The target is a type II toxin-antitoxin system RelE/ParE family toxin.

Target sequence: MNQITFTRRALRDIKKLSLESQHRTELTIDALFDDVRAGDSLHGKWEGYWKLRAGDYRIIYLIKDESHVEIQYVRHRRKAYQRR

Starting minibinder sequence: MAKKKKKKLTPEDKAELRKKAEEALEKAKKTGQIGNIPYQLWRLARANFYAKEAFDIAMELAEELLEELKKQ

Backbone model:
């Protein structure tokens, strides 16, 4: 079972979500327990970052090692790629 | 099987969540997976309560329990 950790920013982002979006986000993150590469890799200035899609939200994460992912932030799809 | 949305958890709900959170921490200590505690408590809160407050309480519990562990 992979380790899933969160930055302080990610926890603040999740706290702000509706209950329904939190639920969807949690279920989507569960995939990372089985496969750190369950999401899609990003390119360009986001090279090295990965994403999962939870409805209108994107969960941005880094693969820290073969068995550890760190959730960086969770943002609406229109804003998800405005920073590194 | 679907749980109804609640606005607030009762004192009994909060006590149940704390008890389960303490059990989860003990298991995590034995398996070396303390880093998963915030996520584990979030899953636990979601599994037992369909309430927005449950996430907040789970994160508060995670912070409390992990901070208490650092003092030992």
């Amino acid at each position: 079972m992979n380790q899933i950790t969160f930055t302080r920013r990610a926890l603040r982002d999740i706290k702000k979500l509706s209950l329904e979006s939190q639920h969807r986000t949690e279920l989507t993150i569960d995939a990372l327990f089985d496969d750190v590469r369950a999401g899609d890799s990003l390119h360009g200035k986001w090279e090295g970052y990965w994403k999962l899609r939870a409805g209108d939200y994107r969960i941005i994460y880094l693969i820290k090692d073969e068995s550890h992912v760190e959730i960086q932030y969770v943002r609406h799809r229109r804003k998800a790629y405005q920073r590194r | 099987m679907a749980k109804k949305k609640k606005k607030k958890l009762t004192p009994e709900d909060k006590a149940e969540l704390r008890k389960k959170a303490e059990e989860a921490l003990e298991k995590a200590k034995k398996t070396g997976q303390i880093g998963n505690i915030p996520y584990q408590l979030w899953r636990l809160a979601r599994a037992n309560f369909y309430a927005k407050e449950a996430f907040d309480i789970a994160m508060e519990l995670a912070e409390e329990l992990l901070e208490e562990l650092k003092k030992q």

All structures and outcomes described here are computed predictions, not experimental measurements.

## Candidate 1

Tyr39Thr+Arg46Gln alters binder helix 2. Tyr39 lies against target Ile4, Phe6, Ile29 and Phe33 and hydrogen-bonds to Glu26 and Asp30, which also form salt bridges with binder Arg46. With these mutations, predicted binding suffers severely, and the starting sequence remains the working design. No reliable pose emerges; lost nonpolar contact and lost charge pairing may both contribute.

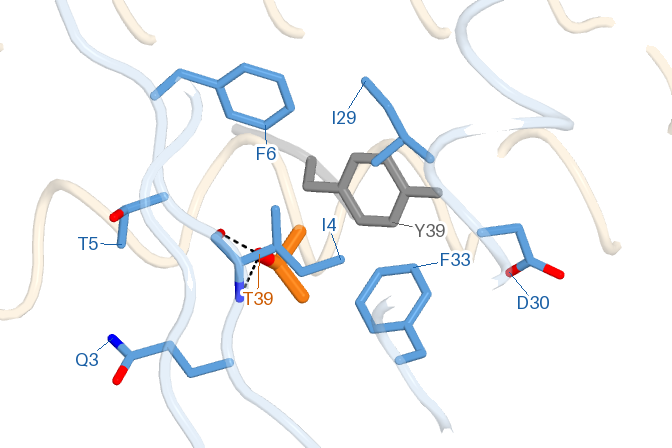
Tyr39Thr (old side chain gray, new orange) beside target Ile4, Phe6, Ile29 and Phe33 (blue). Dashes in these pictures mark polar contacts in a single prediction; the text goes by what most predictions agree on, which may be fewer bonds.

## Candidate 2

In Trp42Val+Lys52Asp+Phe55Glu, both original aromatics touch target Ile14 and Gln22, while the lysine hydrogen-bonds to the target backbone at Lys15 and Leu17. The binder bearing these mutations is predicted to fall far short of the working design. It cannot be placed with confidence, perhaps because nonpolar bulk and a hydrogen-bond donor disappear together.

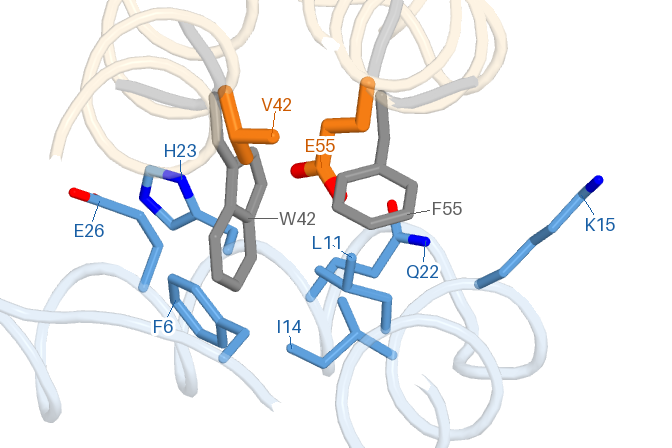
Trp42Val+Phe55Glu, overlaid on the earlier pose, near target Phe6, Ile14 and Gln22.

## Candidate 3

Ile37Leu+Arg46Phe+Asp56Asn replaces an isoleucine with no lasting target contact, the arginine paired with target Glu26 and Asp30, and an aspartate against target Lys15. The variant is modelled as an improved binder and becomes the working design. Phe46 trades the salt bridges for packing against target Leu19, Gln22 and His23, and binder Met59 reaches target Leu11. Added nonpolar contact may help, but no single mutation can be credited.

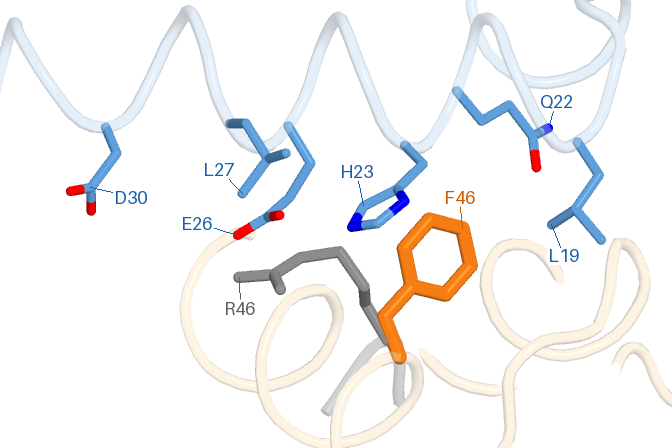
Arg46Phe beside target Leu19, Gln22, His23 and Glu26.

## Candidate 4

Lys5Phe+Gln33Val+Arg43Lys changes residues that respectively touch target Leu19, graze Met1 and Asn2, and pair with Glu26 and Asp30. Against the target, this form is predicted to perform worse than the working design. Phe5 and Lys43 keep their predecessors' partners, and Val33 loses only a marginal contact, so the interface does not readily explain the decline.

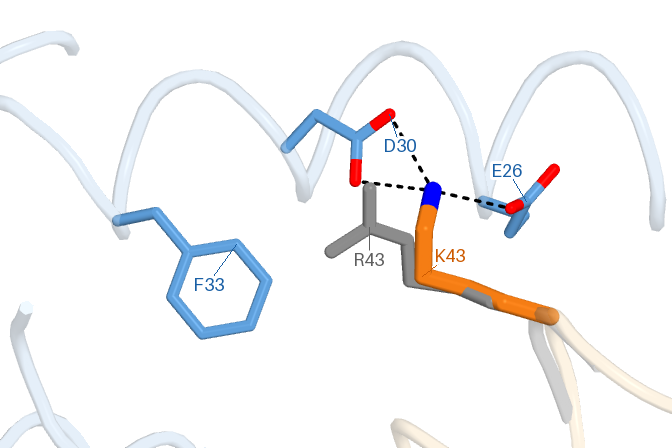
Arg43Lys beside target Glu26, Asp30 and Phe33.

## Candidate 5

Tyr39Ile removes a ring that contacts target Phe6, Ile29 and Phe33, along with hydrogen bonds to the backbone of Glu26 and Asp30. Predicted binding improves, and the mutation is kept. Ile39 holds the same nonpolar partners and adds target Ile4, while binder Arg43 settles against target Asp30. This hydrophobic patch apparently rewards a fitting aliphatic side chain more than tyrosine's hydrogen bonds.

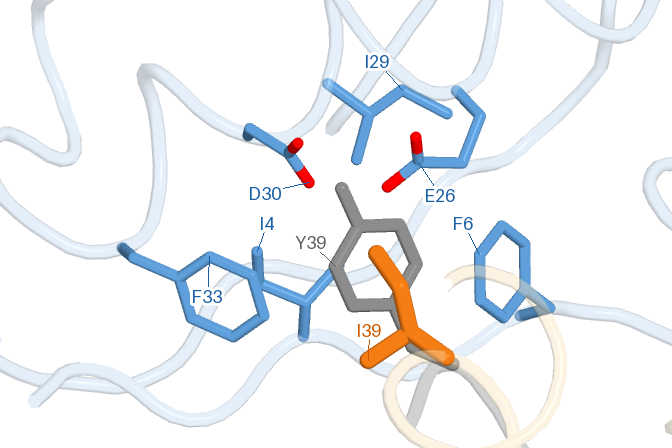
Tyr39Ile among target Ile4, Phe6, Ile29 and Phe33.

## Candidate 6

Gln33Met+Gly35Thr+Lys52Tyr alters two residues that skim the target's N-terminal segment and the lysine bonded to the backbone of target Leu17. The resulting binder is expected to underperform the working design badly. Met33 meets target Met1 and Thr35 hydrogen-bonds to target Gln3, but Tyr52 only brushes the surface. The lost backbone bond plausibly outweighs these additions.

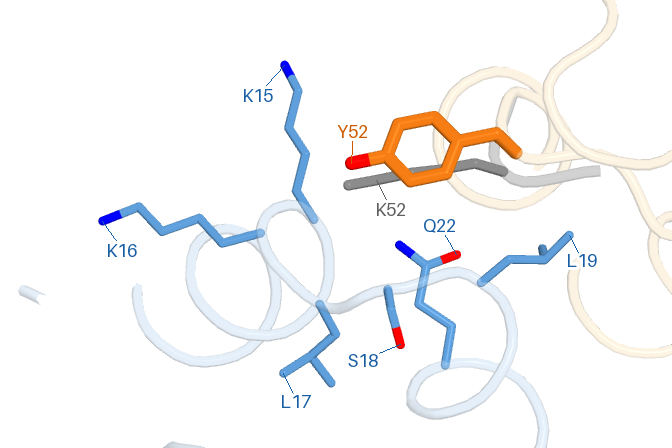
Lys52Tyr near target Lys15, Leu17, Leu19 and Gln22.

## Candidate 7

Tyr50Glu+Phe55Tyr replaces one ring resting on target Leu19 and His23 and another covering Leu11, Ile14 and Lys15. The variant behaves in prediction as a severely compromised binder. Glu50 scarcely reaches target Leu19, and Tyr55 exchanges the former partners for target Gln22. Both mutations add polarity against largely nonpolar surface, a likely cost.

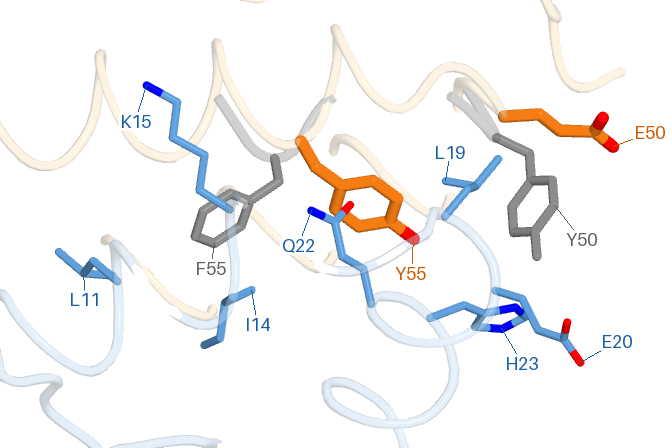
Tyr50Glu+Phe55Tyr near target Leu11, Ile14, Leu19 and His23.

## Candidate 8

Lys52Arg+Phe55Asp changes the donor to the target's Leu17 backbone and the ring over target Leu11, Ile14 and Lys15. This form is computed to perform far worse than the working design. No dependable pose is found. Position 52 stays positive, so a carboxylate facing nonpolar surface is the likelier cause, although arginine may also fit poorly.

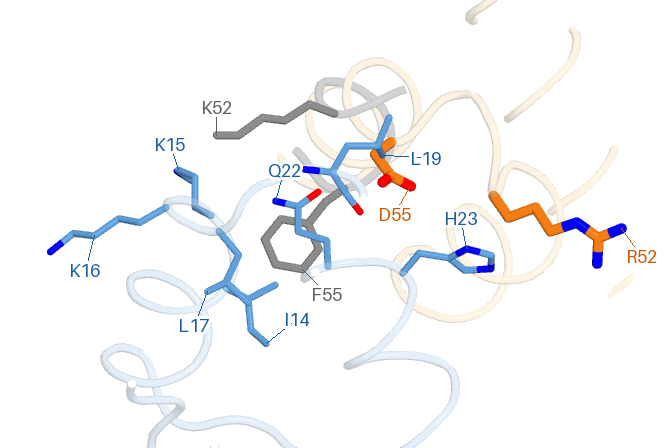
Lys52Arg+Phe55Asp, overlaid on the earlier pose, near target Ile14, Lys15 and Leu17.

## Candidate 9

Asn36Gln+Lys52Tyr replaces residues that hydrogen-bond to the target backbone, the former at Asn2 and Ile4, the latter at Leu17. Modelled binding suffers heavily relative to the working design. Gln36 keeps the bond to target Asn2 but not Ile4, and Tyr52 again makes only glancing contact. These backbone bonds probably depend on side-chain length and geometry.

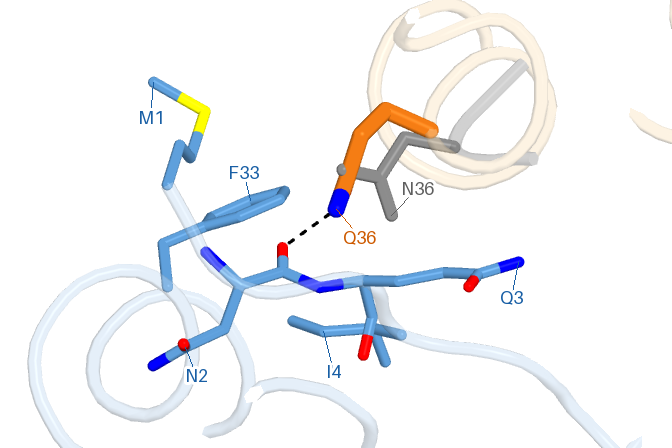
Asn36Gln beside target Asn2, Gln3, Ile4 and Phe33.

## Candidate 10

Ile39Val shortens the side chain lying against target Ile4, Phe6, Ile29 and Phe33. The binder bearing it is predicted to underperform the working design. Val39 retains the target phenylalanines but loses Ile4 and Ile29, suggesting that the patch needs sufficient reach as well as hydrophobicity.

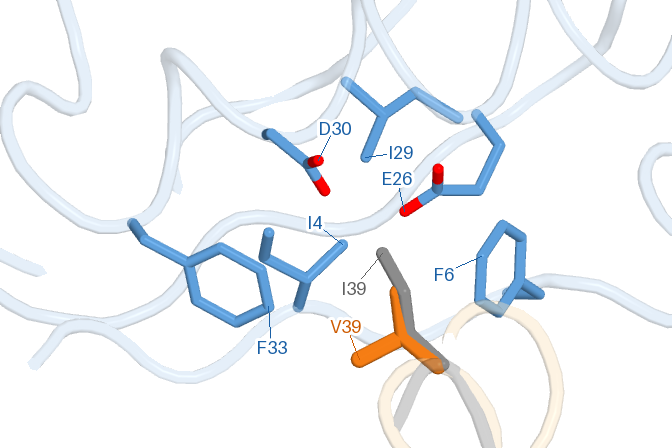
Ile39Val among target Ile4, Phe6, Ile29 and Phe33.

## Candidate 11

Phe46Arg+Asn56Asp restores two starting residues. Phe46 touches target Leu19, Gln22 and His23, and Asn56 touches target Lys15. The variant is modelled as roughly equivalent to the working design and is not adopted. Arg46 hydrogen-bonds to target His23 and pairs with Glu26, perhaps offsetting the ring's lost packing, while Asp56 stays against target Lys15.

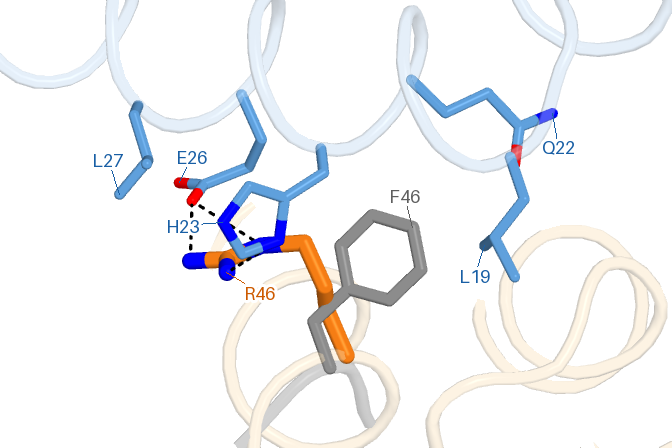
Phe46Arg beside target Leu19, His23, Glu26 and Leu27.

## Candidate 12

Trp42Met+Phe46Leu removes two aromatics, the first spanning target Phe6, Ile14, Gln22, Thr25 and Glu26, the second Leu19, Gln22 and His23. Against the target, this form is predicted to perform better than the working design, which it replaces. Met42 touches only target Phe6, and Leu46 meets target His23 and Glu26. Binder Pro38 now reaches target Phe6, and binder Phe55 and Asn56 engage target Gln22. Although some other contacts lapse, the smaller side chains may let the helices seat more favorably.

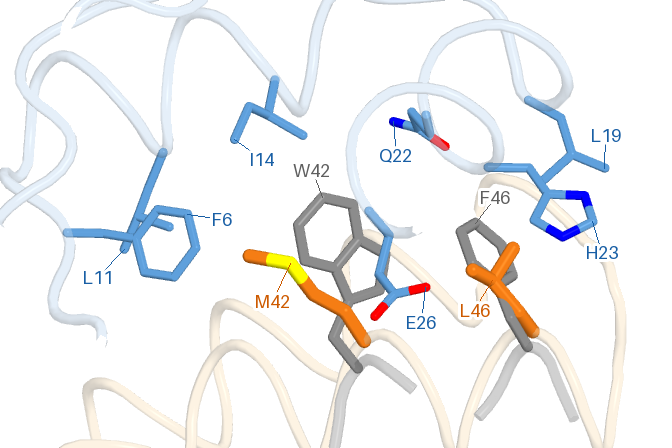
Trp42Met+Phe46Leu near target Phe6, Ile14, Gln22, His23 and Glu26.

## Candidate 13

Lys52Glu+Phe55Glu replaces the lysine now bonded to the backbone of target Lys16 and Leu17 and the ring against target Ile14 and Gln22. Predicted binding suffers greatly, and no trustworthy pose results. Glutamate can neither donate to backbone carbonyls nor mimic a phenyl ring, which may explain why the nearby target lysines offer no rescue.

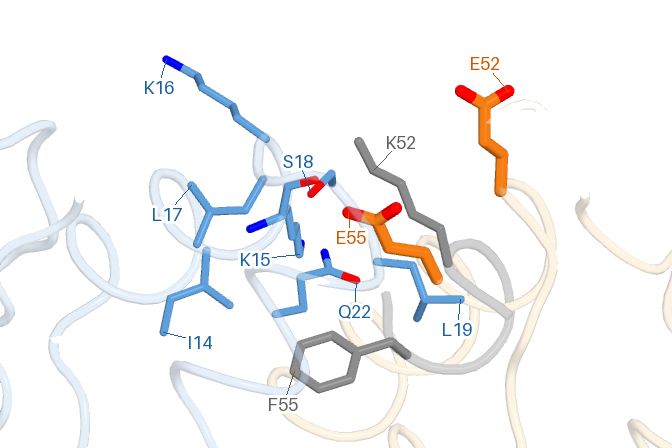
Lys52Glu+Phe55Glu, overlaid on the earlier pose, near target Ile14, Lys16 and Leu17.

## Candidate 14

Gly35Gln+Lys52Asn changes a glycine skirting target Gln3, Ile4 and Thr5, and the lysine bonded to the target backbone at Lys16 and Leu17. This binder is expected to underperform the working design. Gln35 rests on target Gln3 and Thr5, while Asn52 hydrogen-bonds to target Gln22. Asparagine is probably too short to reach the backbone as lysine does.

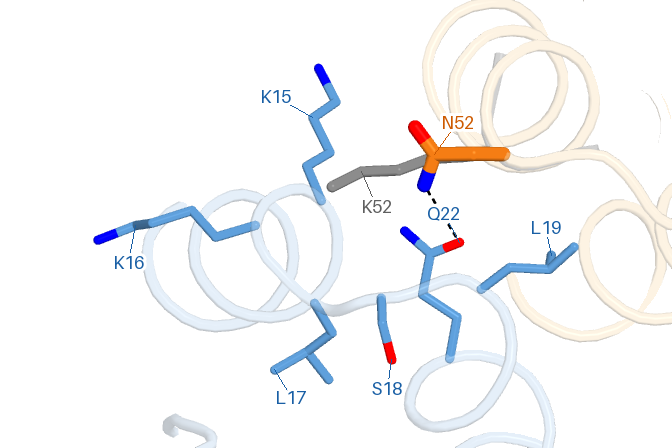
Lys52Asn near target Lys16, Leu17 and Gln22.

## Candidate 15

Asn36His+Asn56Asp+Glu63Ala alters residues that respectively engage the target backbone at Asn2 and Ile4, target Lys15 and Gln22, and target Leu11. The variant is modelled as a much poorer binder than the working design. His36 touches target Gln3 without the backbone bonds, Asp56 loses the hydrogen bond to target Gln22, and Ala63 makes no lasting contact. Since Asp56 is tolerated in candidate 11, the other mutations may matter more.

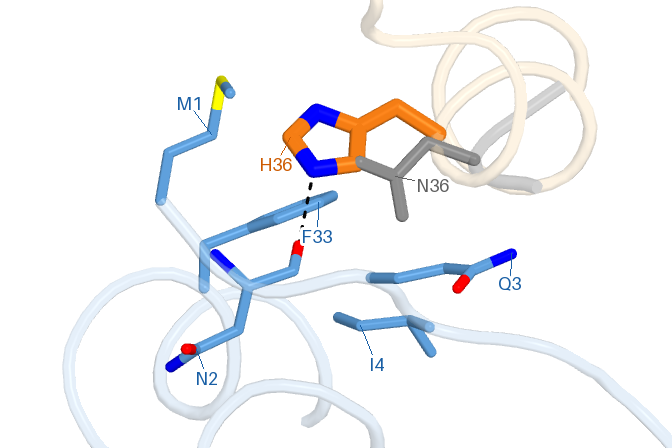
Asn36His beside target Asn2, Gln3 and Ile4.

## Candidate 16

Leu46Phe returns a ring to the position touching target His23 and Glu26. This form is computed to perform worse than the working design. Phe46 keeps those partners and adds target Gln22, so lost contacts do not explain the result. With binder Met42 present, leucine may simply fit better.

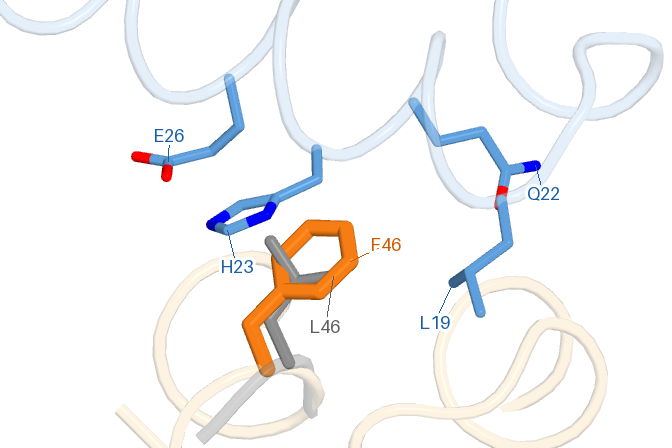
Leu46Phe beside target Gln22, His23 and Glu26.

## Candidate 17

Glu60Gln neutralizes a helix 3 residue in faint contact with target Lys15. Predicted binding is essentially unaffected, and the mutation is not kept. Gln60 hydrogen-bonds to that lysine, but the bond may merely compensate for lost charge attraction.

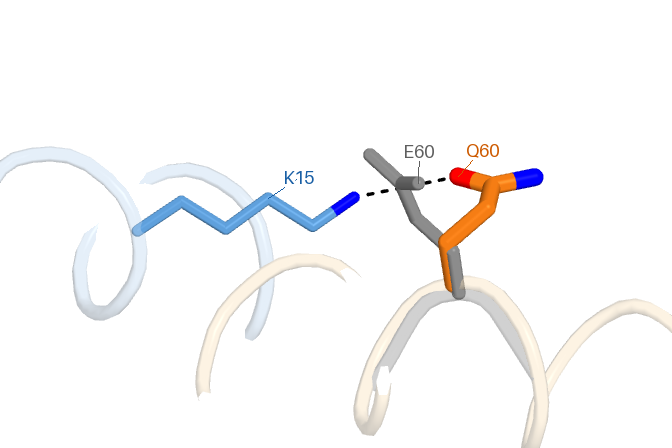
Glu60Gln beside target Lys15.

## Candidate 18

Asn36Ala+Phe55Pro removes the amide bonded to the backbone of target Asn2 and Ile4 and the ring against target Ile14 and Gln22. The binder bearing both is predicted to trail the working design by far. Its placement is uncertain. Beyond removing those groups, the change puts proline in helix 3, which may distort it.

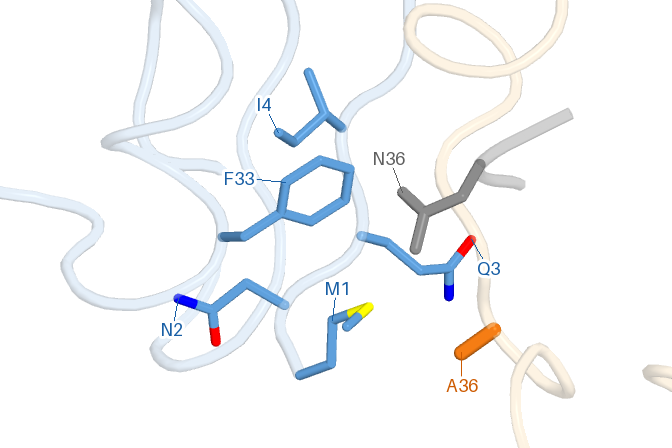
Asn36Ala, overlaid on the earlier pose, near target Asn2, Gln3 and Ile4.

## Candidate 19

Arg43Lys+Met59Ile replaces an arginine paired with target Glu26 and a methionine against target Leu11, Ile14 and Lys15. The variant behaves in prediction as an improved binder and is adopted. Lys43 forms salt bridges with target Glu26 and Asp30, while Ile59 retains target Leu11 and Lys15. Added charge pairing or a less flexible nonpolar side chain could help. Neither mutation is isolated, and Arg43Lys also occurs in the poorer candidate 4.

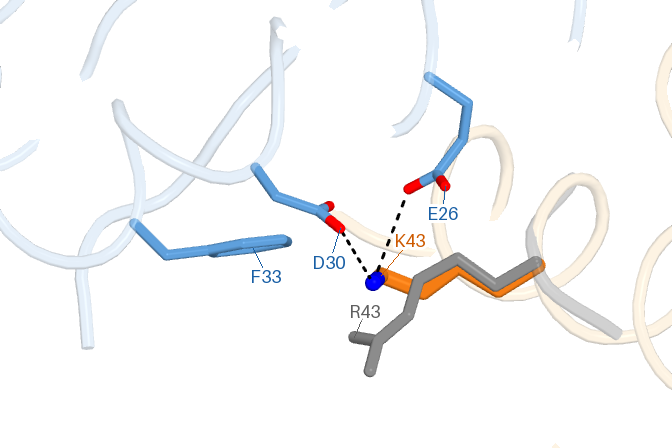
Arg43Lys near target Glu26, Asp30 and Phe33.

## Final design and target preferences

Candidate 19 is the best design overall and is predicted to bind far better than the start. It carries Ile37Leu+Tyr39Ile+Trp42Met+Arg43Lys+Arg46Leu+Asp56Asn+Met59Ile.

Final sequence: MAKKKKKKLTPEDKAELRKKAEEALEKAKKTGQIGNLPIQLMKLALANFYAKEAFNIAIELAEELLEELKKQ

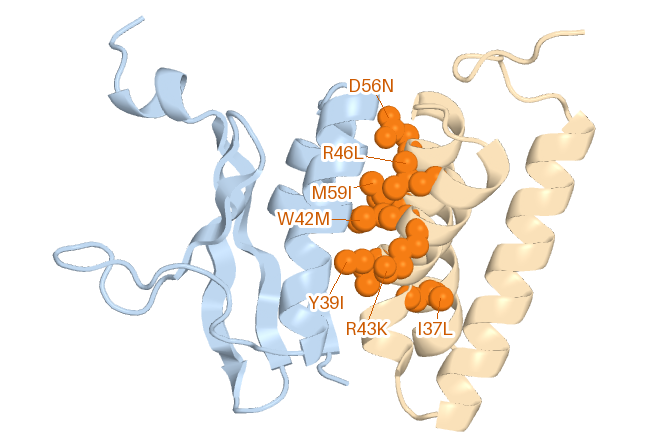
The final complex, with the target pale blue, the binder pale orange and side chains that differ from the start as orange spheres.

On binder helix 2, the predictions favor medium-sized nonpolar side chains: Ile39 against target Phe6, Ile29 and Phe33, Met42 against target Phe6, and Leu46 against target His23 and Glu26. Further along the binder, they favor rings at Tyr50, over target Leu19 and His23, and at Phe55, over target Ile14 and Gln22, with binder Ile59 covering target Leu11.

The favored polar contacts largely involve the target backbone, reached by binder Asn36 at Asn2 and Ile4, binder Lys52 at Lys16 and Leu17, and binder Asn56 at Lys15. A positive side chain at binder position 43 complements target Glu26 and Asp30.

Single mutations argue against tyrosine or valine at binder position 39 and, alongside Met42, phenylalanine at 46. Combined mutations argue, less specifically, against replacing Asn36, Lys52 or Phe55 and against acidic residues at 50, 52 or 55. Overall, the predictions favor well-fitted packing and intact hydrogen bonds to the target's N-terminal and Leu17 backbone over additional bulk.